Side-chain swaps in a nanobody designed against an alphaproteobacterial transposase

Target transposase (possibly a single domain): MPRKGITGHDEWVVTEALATALVALEQLPSKHQPRAHMEDVRKILTARCEAGAVTLHLAQAKCRLFPDTDPLTIYEQYGLKDGLG

Starting nanobody (VHH): EVQLVESGGGVVQPGGSLRLSCAASGFTIGKVLMSWVRQAPGKGPEWVSSILPYGRYRLYADSVKGRFTISRDNSKNTLYLQMNSLRPEDTALYYCAKELGPYPPGDYSSQGTLVTVSS

Predicted starting complex, target first:
């Protein structure tokens, strides 16, 4: 088996790009959002990844688009928080 | 310079256990989302598990829930994957990743660690 990094690097890039696109499109005013396209993008993401991974890709994409926002704030928006009690 | 070095793979019988390690340098693993990803021969990469920064929130692929545990030791800057009740379908090359994959570029430098589950 040949040695290399994560095989299917392009597959990860596509997934990350789709998540970024979805997050970016969600920033448009509601009346300008291309909802059918956004639904198609979300379907492709969920066909490629389990729900947990989709959520993480979206959260990470949002962190990238909003670099001045605390990542923990963004994770909480996606229901991803550590409940230390 | 970010470096991730995986170890702990090997050949094990079904039902067996392995603990994978990922030694990180160039960044603090407790401050970033860390993941395990695996790739079986002839298949695309498959997300296995992630652990959020600054806490203990952990996520798992449905196929490994209840059998695998992700953890980290911040004093050693090391990520772990405890794999129990291993099955032949867990056979793969396992990588750790900063965040979820190829961002930042540098995942090419990771060698991964091979896990073979065979009777």
């Amino acid at each position: 088996m040949p040695r290399k990094g994560i095989t299917g690097h392009d597959e990860w890039v596509v997934t990350e790009a789709l998540a970024t696109a979805l997050v970016a499109l969600e920033q448009l005013p509601s009346k300008h959002q291309p909802r059918a396209h956004m639904e198609d993008v979300r379907k492709i993401l969920t066909a490629r990844c389990e729900a947990g991974a989709v959520t993480l890709h979206l959260a990470q994409a949002k962190c990238r688009l909003f670099p001045d926002t605390d990542p923990l704030t963004i994770y909480e928006q996606y229901g991803l928080k550590d409940g230390l009690g | 310079e970010v470096q991730l070095v995986e170890s702990g793979g090997g050949v094990v019988q079904p039902g067996g256990s392995l603990r994978l390690s990922c030694a990180a340098s160039g960044f603090t693993i407790g401050k970033v989302l860390m993941s395990w990803v695996r790739q079986a021969p002839g298949k695309g990469p498959e997300w296995v598990s992630s652990i959020l920064p600054y806490g203990r929130y952990r996520l798992y692929a449905d196929s490994v829930k209840g059998r695998f545990t992700i953890s980290r030791d911040n004093s050693k800057n090391t990520l772990y994957l405890q794999m129990n009740s291993l099955r032949p379908e867990d056979t793969a090359l396992y990588y750790c990743a900063k965040e979820l994959g190829p961002y930042p570029p540098g995942d090419y430098s990771s060698q991964g660690t091979l896990v073979t589950v065979s009777s």

Each chain was numbered sequentially, not by an antibody scheme, and residues belong to the binder unless marked as the target's. The site was mostly helical. Initially, W47, L59 and L100 surrounded target L56, L52 and P53 rested on target Y75, and P102 met target H9 and W12. Y57 lay along the target loop from L80 to D82. All effects on binding, like the structures, were model predictions, and none was tested in an assay. Each candidate was compared with the working design, the best sequence so far.

Candidate 1 swapped L to F at position 100 and P to G at position 102. The leucine had touched target L56 and H57, and the proline target H9 and W12. The pair was predicted to be neutral and was not kept. In a shifted pose, F100 and P104 reached target W12, G102 made a backbone hydrogen bond to it, and P53 met target L72. Glycine's flexibility may have offset these additions.

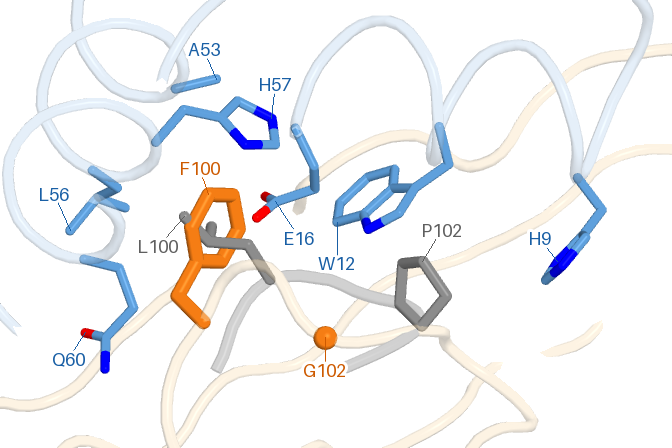
L to F at 100 and P to G at 102 (old gray, new orange), with target W12, L56 and H57 (blue). In every panel, a dashed line is a polar contact in that particular model; a bond that most other predictions lack is treated as absent in the text.

Candidate 2 changed L to T at position 33, which lay against target Q60, and G to W at position 101, which grazed target W12. Predicted affinity was lower. No reliable pose emerged, so lost packing at 33 and crowding at 101 remained conjectures.

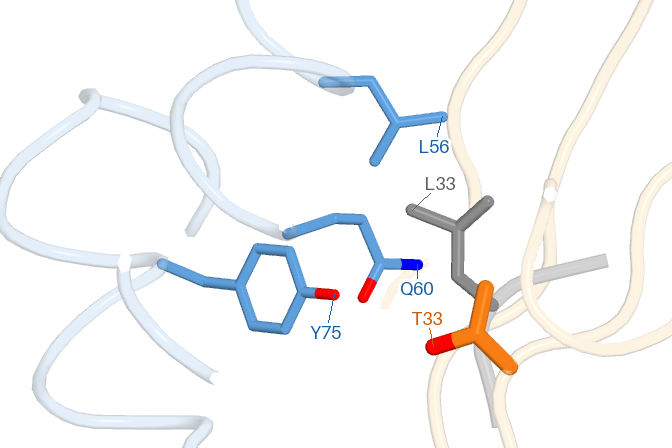
L to T at 33, with target L56, Q60 and Y75.

Candidate 3 combined L to I at position 52, P to W at position 53 and D to S at position 107. The first two had contacted target Y75, while D107 had no lasting partner. Computed binding went down, and the binder could not be placed with confidence. Altered branching and a bulky indole may have fitted poorly against the tyrosine.

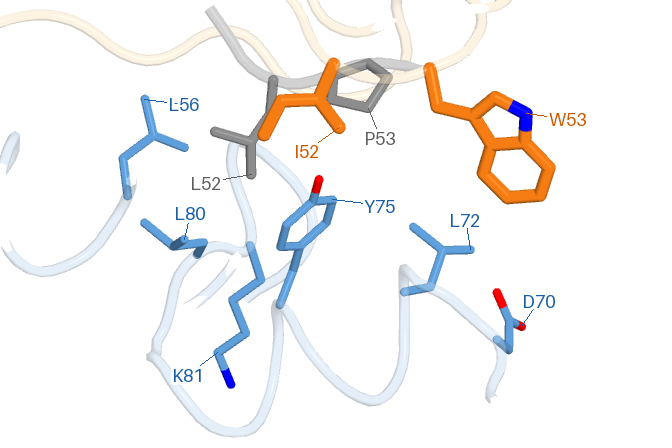
L to I at 52 and P to W at 53, with target L72 and Y75.

Candidate 4 carried L to I at position 52, E to V at position 99 and L to I at position 100. L52 had met target Y75, E99 had brushed target Q60 and R64, and L100 had covered target L56 and H57. The result was a predicted loss, with an uncertain pose. All three replacements branch next to the backbone, which might have distorted the binding loops.

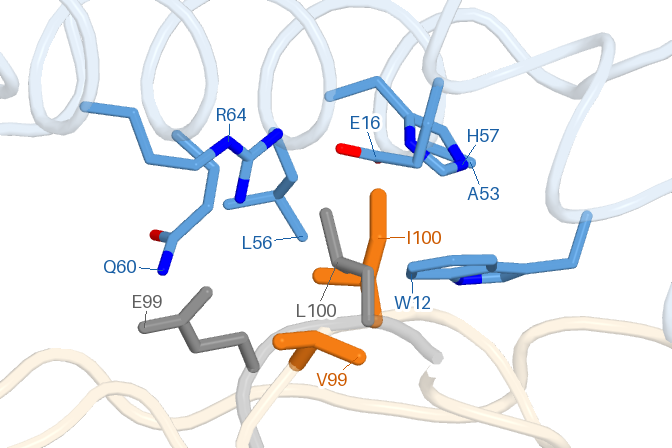
E to V at 99 and L to I at 100, with target L56, H57, Q60 and R64.

Candidate 5 swapped Y to F at position 57, beside target L80, K81 and D82, and P to S at position 102, beside target H9 and W12. Predicted affinity was essentially unchanged, and the working design stood. F57 retained target L80 and K81, whereas S102 held no stable contact, suggesting that the hydroxyl and the proline ring were dispensable here.

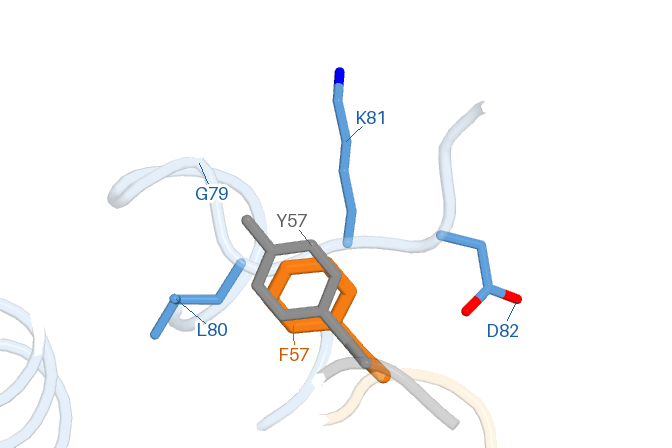
Y to F at 57, with target L80, K81 and D82.

Candidate 6 changed P to L at position 53, on target Y75, and L to Q at position 100, on target L56 and H57. A large predicted loss followed, without a dependable pose. Burying a polar amide or losing proline's rigidity could have been responsible.

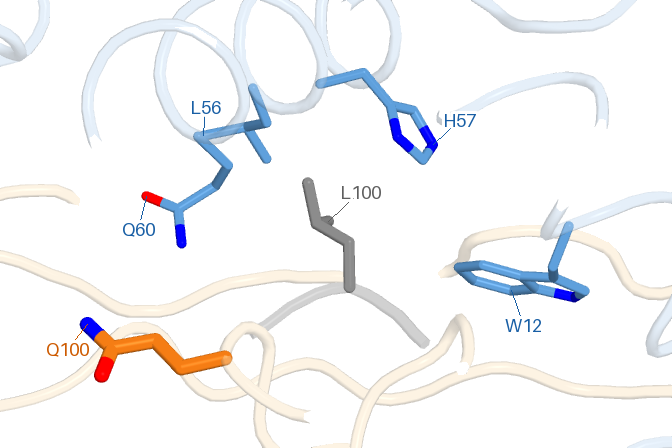
L to Q at 100, overlaid on the earlier pose, with target L56 and H57.

Candidate 7 introduced S to G at position 50, R to L at position 56 and G to Y at position 101. The original residues had only skimmed target L56, D82 and W12, respectively. Computed binding fell sharply. The complex was too uncertain to show why, although tyrosine, like tryptophan earlier, may have been too large for 101.

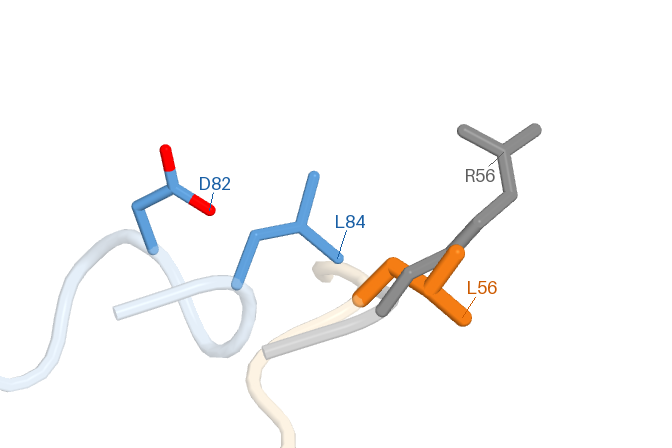
R to L at 56, with target D82 and L84.

Candidate 8 paired L to F at position 100, on target L56 and H57, with G to S at position 101, at the edge of target W12. The modelled interface improved, and this became the working design. As the pose moved, F100 added target W12 and A53 to its partners and formed a backbone hydrogen bond with target Q60, while S101 made only light contact. P45, W47 and P53 gained target H9, W12 and L72, respectively. The aromatic ring plausibly bridged the target helices better than leucine, though serine may also have contributed.

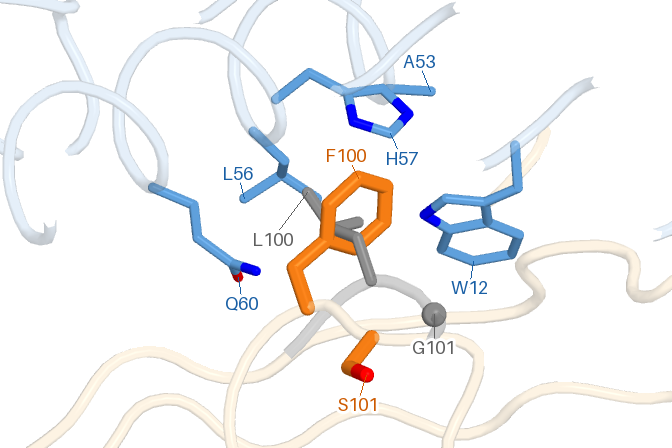
L to F at 100 and G to S at 101, with target W12, A53, L56, H57 and Q60.

Candidate 9 swapped Y to V at position 57, P to F at position 104 and P to L at position 105. Y57 had rested on target L80 and K81, and neither proline had a persistent contact. Predicted affinity was higher, and all three swaps were carried forward. V57 touched target K81 and D82, while F104 and L105 stayed unengaged. Packing was lost between P45 and target H9, W47 and target W12, and D62 and target E50. The contacts did not explain the gain.

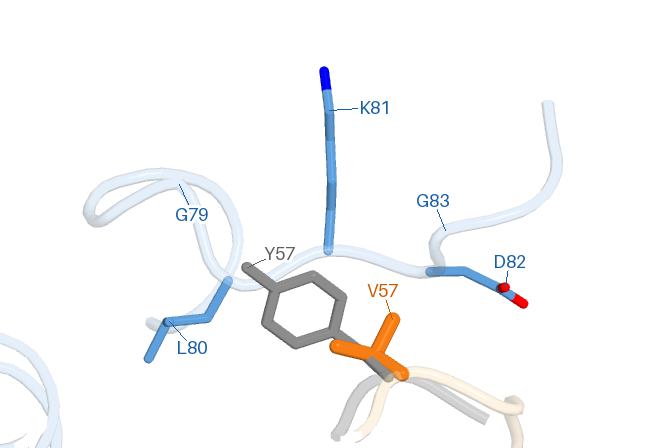
Y to V at 57, with target L80, K81 and D82.

Candidate 10 changed S to E at position 50, just touching target L56, and L to E at position 52, against target Y75 and L80. The pair was predicted to be strongly deleterious. No convincing pose was found, probably because carboxylates are costly to bury against nonpolar side chains.

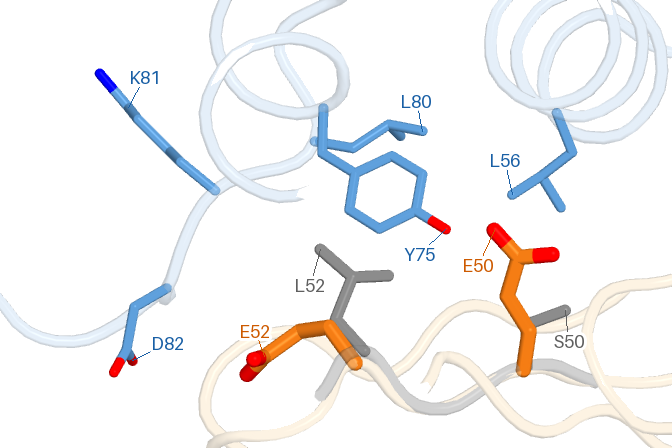
S to E at 50 and L to E at 52, overlaid on the earlier pose, with target L56, Y75 and L80.

Candidate 11 reverted V to Y at position 57, on target K81 and D82, and S to G at position 101, which now grazed target E16. The modelled interface deteriorated. Y57 returned to target L80 and K81, G101 brushed target W12 and E16, and P102 gained target E16. Valine, serine or both therefore seemed useful, perhaps through loop shape.

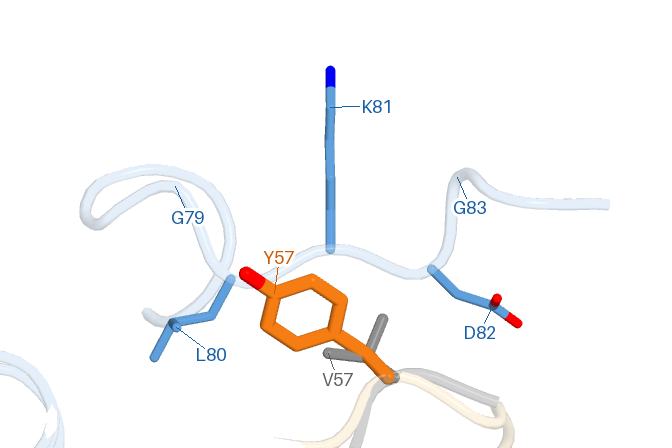
V to Y at 57, with target L80, K81 and D82.

Candidate 12 combined L to Y at position 52, E to M at position 99 and Y to F at position 103. L52 had contacted target Y75 and L80, E99 had skimmed target Q60, and Y103 had met target H9 and V13. Predicted affinity was much lower, and the pose was unresolved. Crowding at 52 was one possible cause among several.

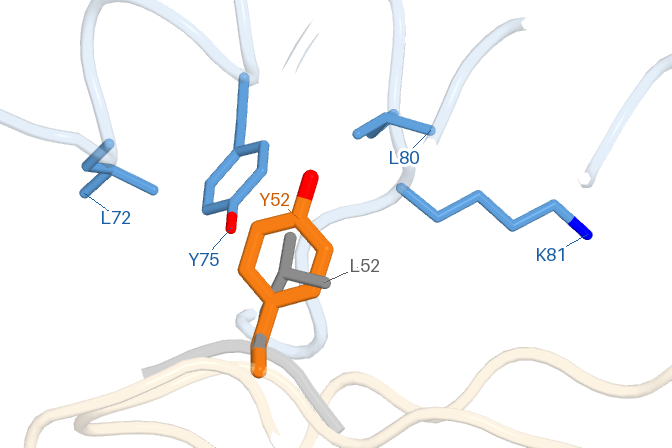
L to Y at 52, with target Y75 and L80.

Candidate 13 swapped L to D at position 33, by then against target Y75, and L to V at position 59, against target L56. Computed binding dropped steeply, leaving no trustworthy pose. Both swaps shortened a nonpolar contact and one added charge, which likely undermined hydrophobic packing.

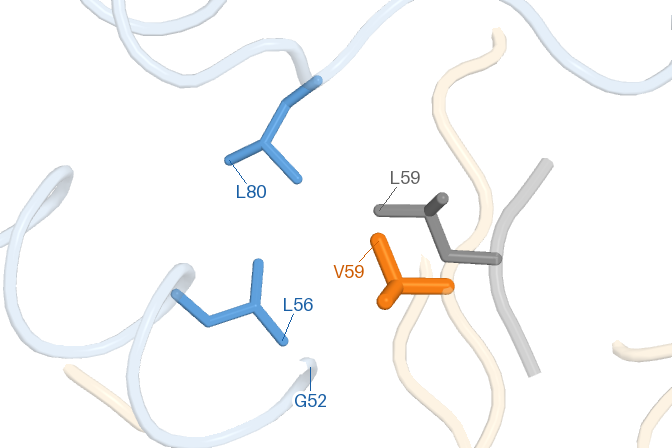
L to V at 59, with target G52, L56 and L80.

Candidate 14 changed V to Y at position 57, F to L at position 100 and S to G at position 101. V57 had touched target K81 and D82, F100 had spanned target W12, L56, H57 and Q60, and S101 had brushed target E16. The predicted loss was large. In the displaced pose, positions 100 and 102 lost target W12 and P53 lost target L72. New contacts of L33 with target Q60 and F104 with target E16, and a salt bridge from E99 to target R64, did not compensate. Only position 100 distinguished this from the milder loss of candidate 11, supporting a role for the phenyl ring against target W12.

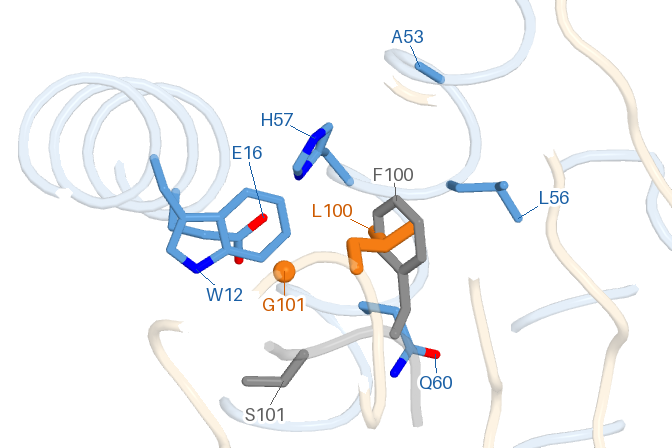
F to L at 100 and S to G at 101, with target W12, L56, H57 and Q60.

Candidate 15 carried R to K at position 58 and Y to I at position 108, neither of which had steadily engaged the target. The pair was predicted to be beneficial and entered the working design. The new residues also lacked stable contacts, leaving the gain unexplained.

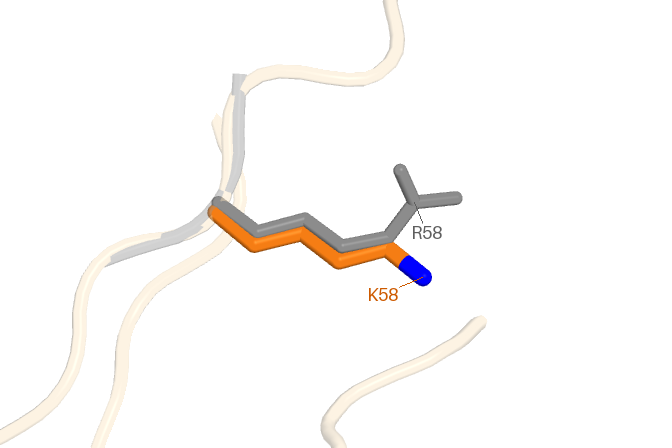
R to K at 58, with no target residue close enough to show.

Candidate 16 swapped L to R at position 33, on target Y75, and P to D at position 102, on target W12. Computed binding went far down, and no pose was well supported. Charged groups presumably made poor partners for these aromatic surfaces.

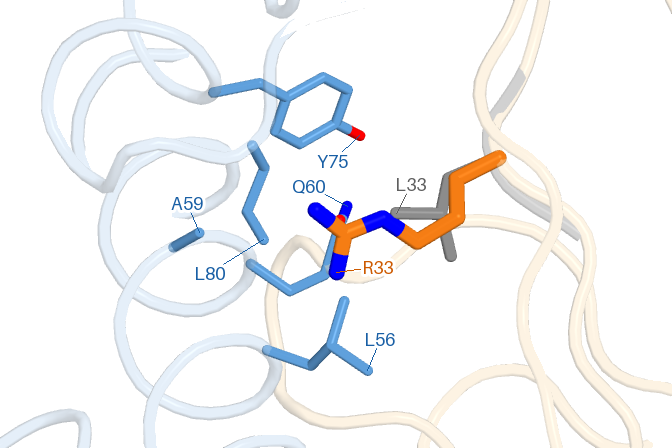
L to R at 33, overlaid on the earlier pose, with target Q60 and Y75.

Candidate 17 changed R to S at position 56, which grazed target D82, and I to Y at position 108, which had no regular partner. Computed binding stayed about level, and neither swap was adopted. Contacts at both positions were unchanged. This hinted, without proof, that the gain in candidate 15 owed more to K58.

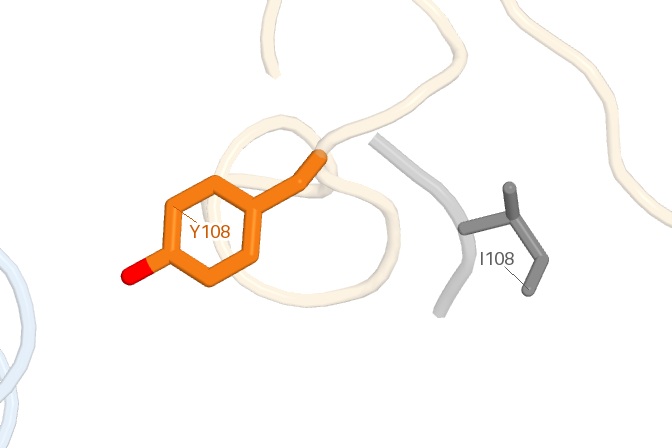
I to Y at 108, with the old binder overlaid on the new pose and no target residue nearby.

Candidate 18 introduced L to H at position 52, F to V at position 100 and F to T at position 104. L52 had met target Y75 and L80, F100 had covered target W12, L56, H57 and Q60, and F104 had no fixed contact. A large predicted loss resulted, with the binder's placement in doubt. Valine was probably too short to replace the ring at 100, and histidine may have been too polar for 52.

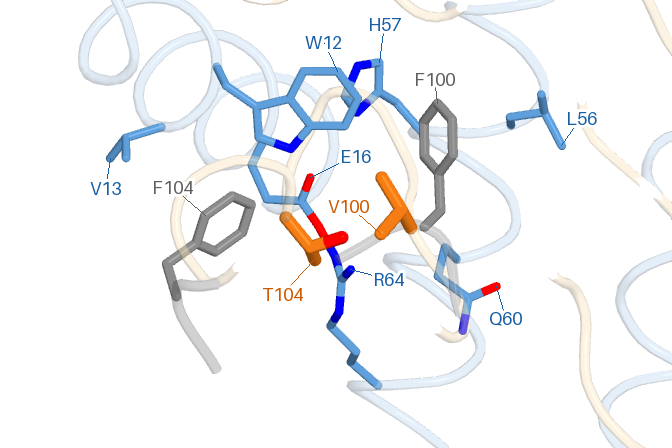
F to V at 100 and F to T at 104, overlaid on the earlier pose, with target W12, L56 and H57.

Candidate 19 combined S to R at position 50, E to T at position 99 and Y to H at position 103. S50 had skimmed target L56, E99 had a backbone hydrogen bond with target Q60, and Y103 had leaned on target H9. Predicted affinity was far lower. Without a credible pose the cause was unclear, although arginine, like glutamate before it, may have put unwelcome bulk and charge at 50.

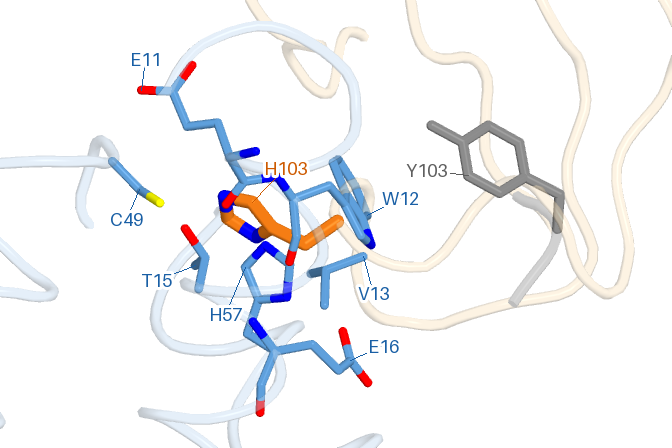
Y to H at 103, overlaid on the earlier pose, with target W12, V13 and E16.

The best design overall was candidate 15, with predicted affinity far above that of the start. It carried V57, K58, F100, S101, F104, L105 and I108.

Final nanobody: EVQLVESGGGVVQPGGSLRLSCAASGFTIGKVLMSWVRQAPGKGPEWVSSILPYGRVKLYADSVKGRFTISRDNSKNTLYLQMNSLRPEDTALYYCAKEFSPYFLGDISSQGTLVTVSS

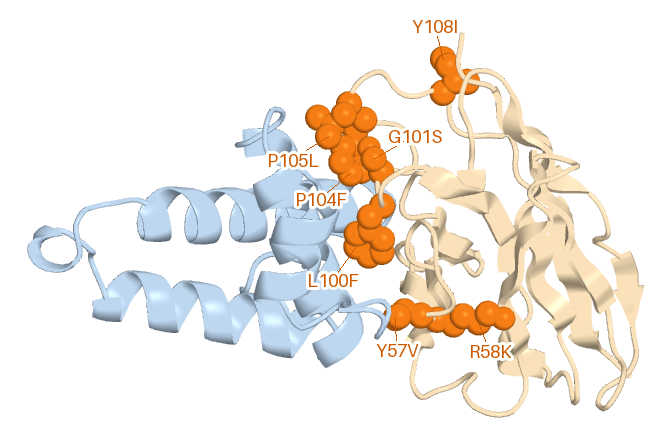
The final complex, with the target pale blue, the binder pale orange and the changed side chains as orange spheres.

The predictions favored a largely hydrophobic binding face with two main patches. In one, an aromatic residue at 100, the best-supported single choice, spanned target W12, L56, H57 and Q60. Around it, W47 and L59 lay on target L56, V37, P45 and P102 on target W12, and Y103 on target H9. In the other, the moderately sized nonpolar L33, L52 and P53 enclosed target Y75 and extended to target L72 and L80. Backbone hydrogen bonds linked D62 to target E50 and E99 to target Q60. Valine at 57 and serine at 101 were favored together, while the swaps at 58, 104, 105 and 108 accompanied predicted gains without steady contacts.

The predictions disfavored charge at 33, 50 and 52, smaller or polar residues at 100, and large aromatics at 101. Every candidate that replaced L33, S50, L52, P53 or E99 lost predicted affinity, although each carried several swaps, so these cautions apply more firmly to the patches than to any one position.